Student: The target is a DUF488 domain-containing protein from Alphaproteobacteria, and the binder is a nanobody.

Target: MATIGYEKSSLEDFIATLLTSQVQVLVDVRQLPLSRRKGFSKRALGEALNDAGIEYVHLKGLGDPKEGRDAAKAGNHGEFLRIFAAHMKTKEFKAAIERVIPFAEGKKSCLMCYERDPEKCHRKLVGEALSGIIGANIKHLDVPNGRATSGARNKTRKISGSSEGLATGR

Starting nanobody: QVQLQESGGGLVQAGGSLRLSCAVSGITVSSVHMYWYRQAPGKQRELVAIIAMGGIIVYADSAKGRFTISRDNTKNTVYLQMDNLKPEDTAVYYCNALLNLRDYWGQGTQVTVSS

Where do they meet?

Tutor: Around target L19, T20 and A52, on helices, and the loop residues Q22, Q24, G53 and K108. Numbering runs sequentially along each chain, without an antibody scheme. All structures and binding changes here are computed predictions, not observations.

Student: Is A52I in the nanobody's CDR2 a predicted upgrade?

Tutor: No, a downgrade. The alanine rests against target L19, and with isoleucine no reliable pose emerges. A larger, branched side chain probably lacks room.

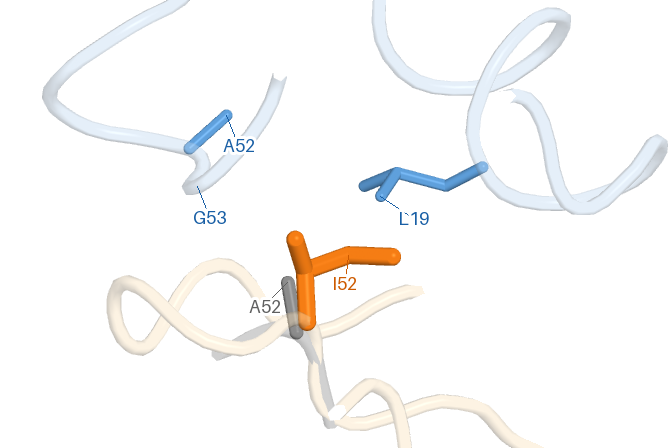
A52I overlaid on the earlier pose near target L19, A52 and G53, with the old side chain gray, the new orange and target residues blue. Throughout, dashed lines are the polar contacts of just the one model drawn; a bond that most other predictions lack is treated as absent in the text.

Student: Tell me whether L101N in CDR3 gains or loses predicted affinity.

Tutor: Neither; it is about unchanged. Leucine touches target G106, K107 and K108, while asparagine keeps only G106, so leucine's extra packing seems to add little.

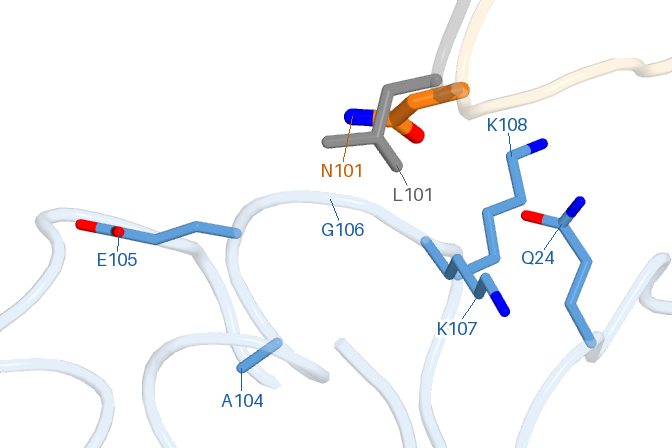
L101N with target G106, K107 and K108.

Student: Tighter or looser predicted binding after V58Y in CDR2 with L98R in CDR3?

Tutor: Looser. V58 lies against target A16, and L98 against target Q22, Q24 and K108; the mutant has no dependable pose. Tyrosine may crowd A16, or arginine may repel K108, but the paired mutations cannot be judged separately.

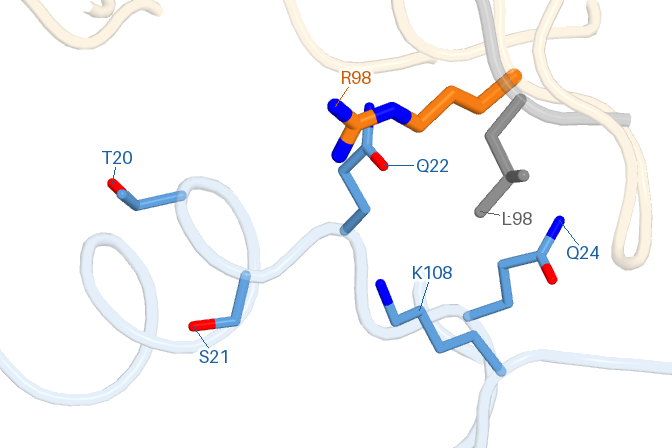
L98R overlaid on the earlier pose near target Q22, Q24 and K108.

Student: Does N100G in CDR3 outperform the incumbent, our best design so far, in predicted binding?

Tutor: Yes, and it becomes the incumbent. Asparagine only grazes target Q24 and G106, whereas glycine hydrogen-bonds to Q24 through its backbone. Having no side chain probably lets the loop bend into position.

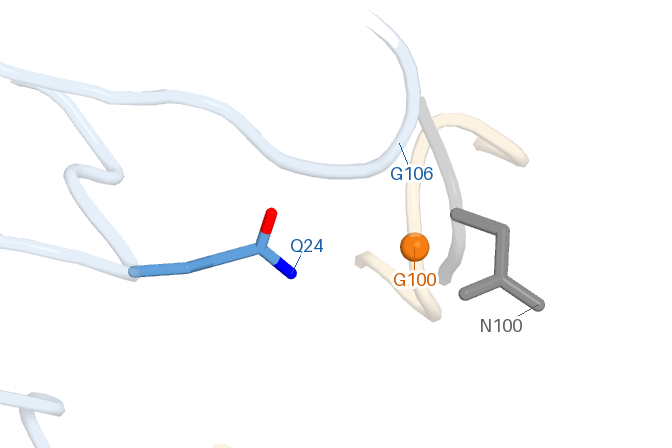
N100G with target Q24 and G106.

Student: Is N96S in CDR3 expected to keep, gain or lose binding?

Tutor: Likely to lose a great deal. N96 hydrogen-bonds to target Q22, and serine leaves the pose uncertain. Though polar, it is probably too short to replace the amide.

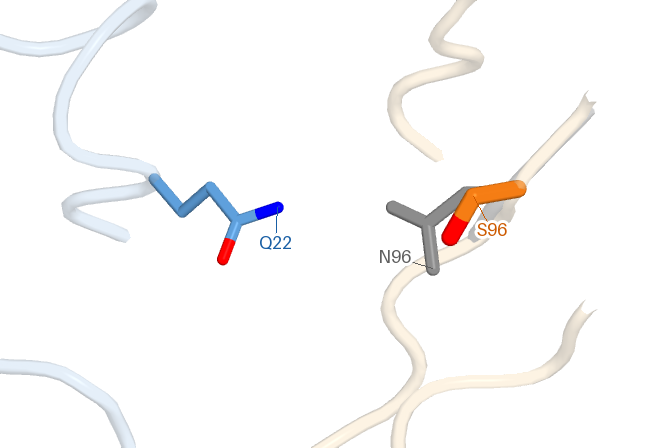
N96S with target Q22.

Student: Is I56V in CDR2 predicted to bind more strongly?

Tutor: No, it appears comparable. Both side chains contact target L19 and A52, so the extra carbon seems dispensable. Nanobody G54 gains a backbone-to-backbone hydrogen bond with target A52, without evident benefit. The incumbent stays.

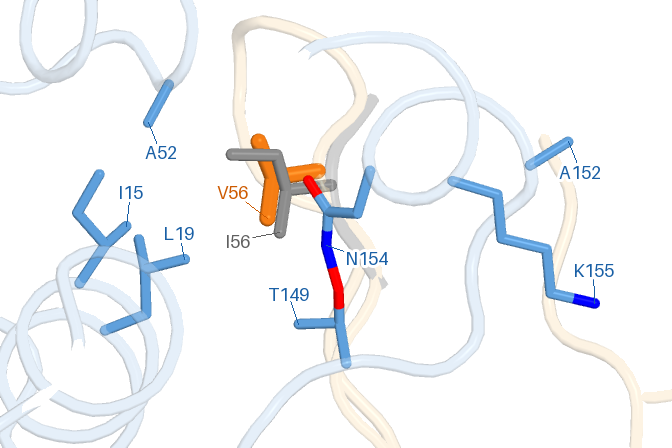
I56V with target I15, L19 and A52.

Student: Is H33T in CDR1 an upgrade in the predictions?

Tutor: No, a large downgrade. Histidine sits against target L19 and G53 and hydrogen-bonds to the G53 backbone. Threonine yields no trustworthy pose, perhaps because it cannot reach far enough to do either job.

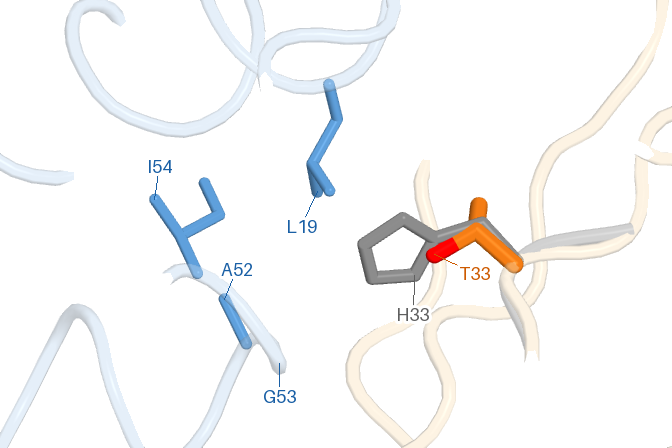
H33T with target L19 and G53.

Student: Tell me whether H33F with I56V gains or loses predicted affinity.

Tutor: It loses heavily. With no reliable pose, neither residue's former contacts can be confirmed. I56V alone is neutral, which points to H33F. Phenylalanine keeps a ring but cannot donate histidine's hydrogen bond to target G53.

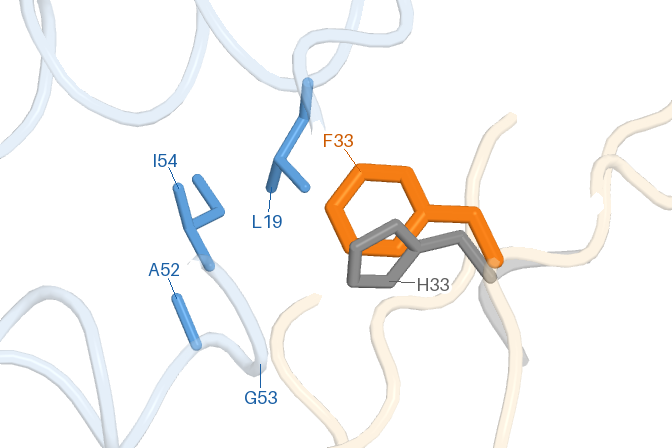
H33F overlaid on the earlier pose near target L19 and G53.

Student: Tighter or looser after L101K, as modelled?

Tutor: Much tighter, making this the incumbent. Leucine only packs along target G106 to K108. Lysine lies along target E105 to K107 and hydrogen-bonds to the backbone of target A104. Carbonyls at a helix end often welcome a positive group, and lysine plausibly has the reach that asparagine lacks.

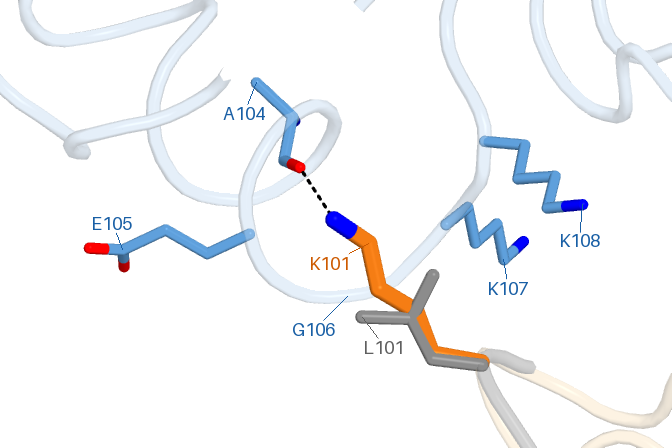
L101K with target A104, E105, G106 and K107.

Student: Is M53W in CDR2 predicted to outperform the incumbent?

Tutor: No, it underperforms badly. Both methionine and tryptophan touch target G53, and nanobody K101 even gains a hydrogen bond to the target's E105 backbone. The contacts do not explain this loss.

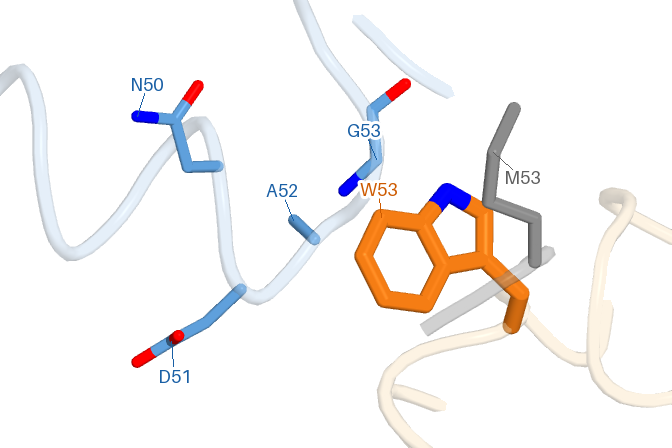
M53W with target D51, A52 and G53.

Student: Should we expect H33Y to keep, gain or lose binding?

Tutor: To lose it, by a wide margin. Histidine's fit against target L19 and G53 gives way to an uncertain pose. Tyrosine can donate a hydrogen bond, but from farther out. Alongside threonine and phenylalanine, this suggests that both ring size and donor placement matter.

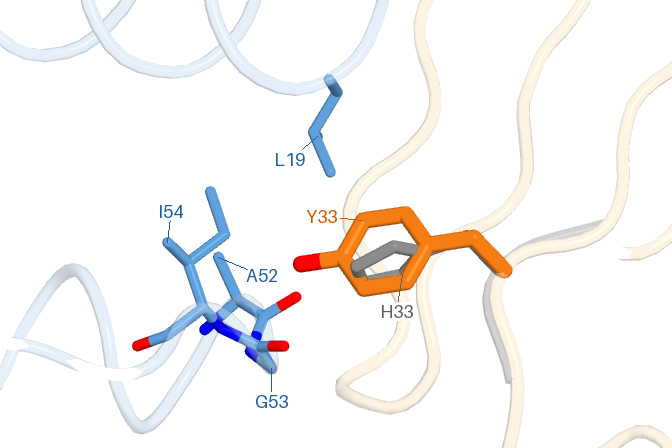
H33Y overlaid on the earlier pose near target L19 and G53.

Student: Is L98N predicted to bind more strongly?

Tutor: No, it appears far weaker. Leucine nestles against target Q24 and K108, while asparagine merely brushes target Q22. The hydrogen bonds from N96 to target Q22 and K101 to target A104 disappear. Nanobody H33 gains one to the target's A52 backbone, and I56 shifts from target A52 to I15. Leucine's nonpolar bulk may hold CDR3 in place.

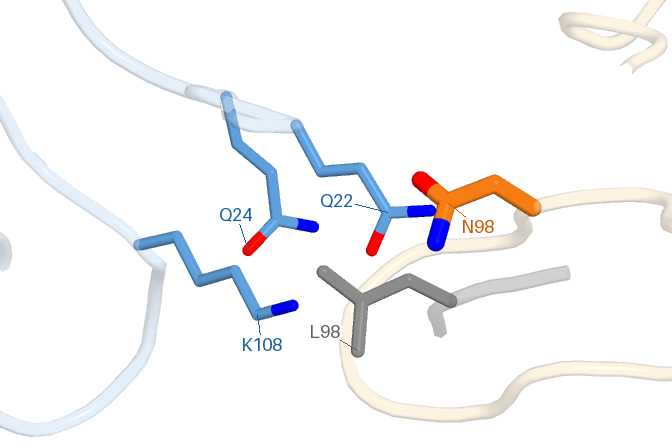
L98N with target Q22, Q24 and K108.

Student: Is I56L with I57P, both in CDR2, a predicted upgrade?

Tutor: Yes, and the pair is carried forward. I56 packs against target L19 and A52, whereas leucine only skims target I15 and L19. Neither residue at 57 makes lasting contact. Nanobody G54 gains the backbone bond to target A52, but that also appears with I56V, to no advantage. Proline might stiffen the loop, though neither mutation can take the credit alone.

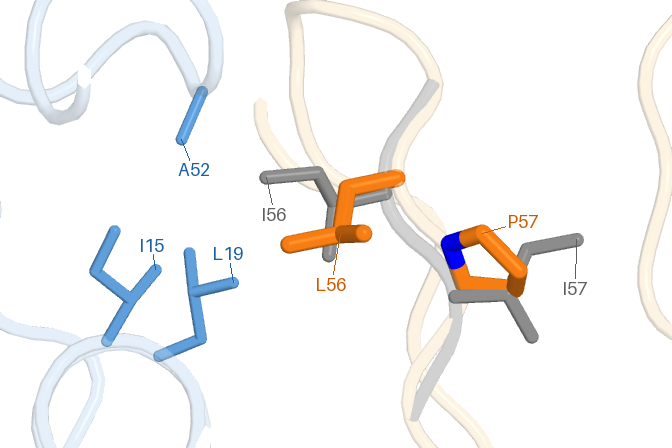
I56L and I57P with target I15, L19 and A52.

Student: Tell me whether K101Y gains or loses expected affinity.

Tutor: It loses a lot. Lysine bonds to the target's A104 backbone and touches G106 and K107; tyrosine gives no convincing pose. Since uncharged leucine and asparagine both fit here, the bulky, rigid ring may be a problem beyond the lost charge.

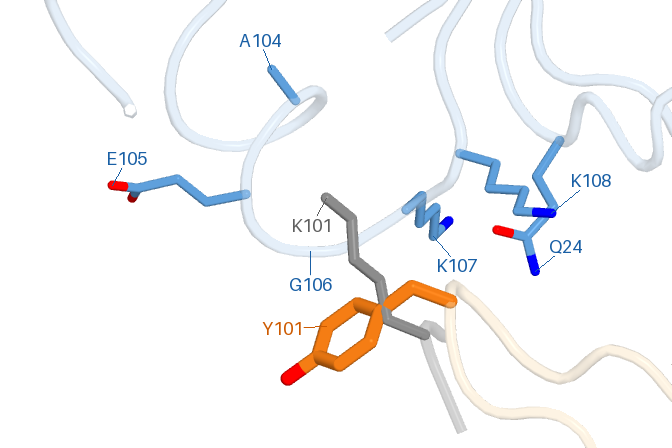
K101Y overlaid on the earlier pose near target A104, G106 and K107.

Student: Tighter or looser predicted binding after M53L with G100A?

Tutor: Much looser. Leucine touches target G53 as methionine does, but alanine loses glycine's backbone bond to target Q24, only grazing Q24 and G106. Nanobody G54 loses its bond to target A52, while H33 gains one to the target's G53 backbone. Alanine may restrict the CDR3 bend, but either mutation could be responsible.

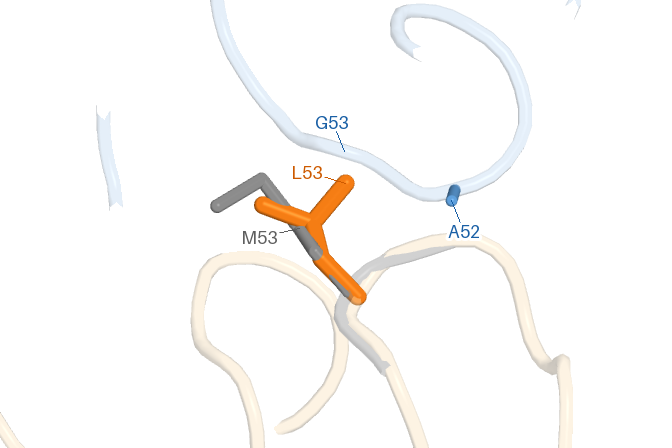
M53L with target A52 and G53.

Student: Which design is best overall?

Tutor: The one carrying I56L, I57P, N100G and L101K. It has a confidently modelled interface and is predicted to bind far better than the starting nanobody.

Final nanobody: QVQLQESGGGLVQAGGSLRLSCAVSGITVSSVHMYWYRQAPGKQRELVAIIAMGGLPVYADSAKGRFTISRDNTKNTVYLQMDNLKPEDTAVYYCNALLGKRDYWGQGTQVTVSS

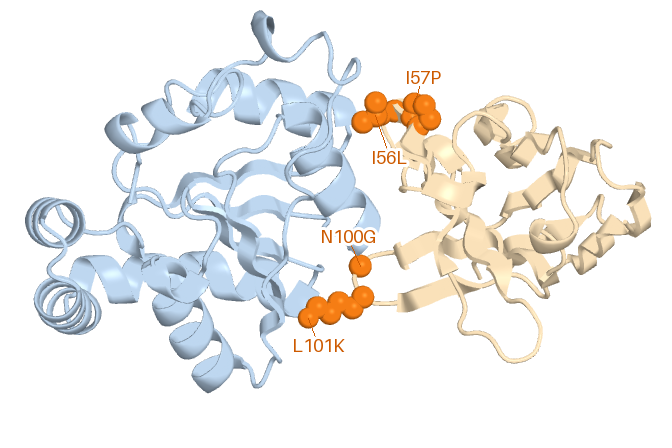
The final complex, with the target pale blue, the nanobody pale orange and side chains that differ from the start as orange spheres.

Student: What does this target want from a binder?

Tutor: The predictions favor close packing on target A16, L19 and T20, supplied by nanobody L47, I50, V58 and a small A52, with Y35 hydrogen-bonding to the L19 backbone. Beside target G53, they favor histidine at 33 and methionine at 53. Leucine at 56 and proline at 57 are supported only as a pair.

In CDR3, they favor an amide at 96 for target Q22, leucine at 98 against target Q24 and K108, glycine at 100 for its backbone bond to Q24, and lysine at 101 reaching the target's A104 backbone. They disfavor added bulk at 52 or 53, a tyrosine at 101, a shorter side chain at 96, a polar one at 98, and threonine, phenylalanine or tyrosine at 33.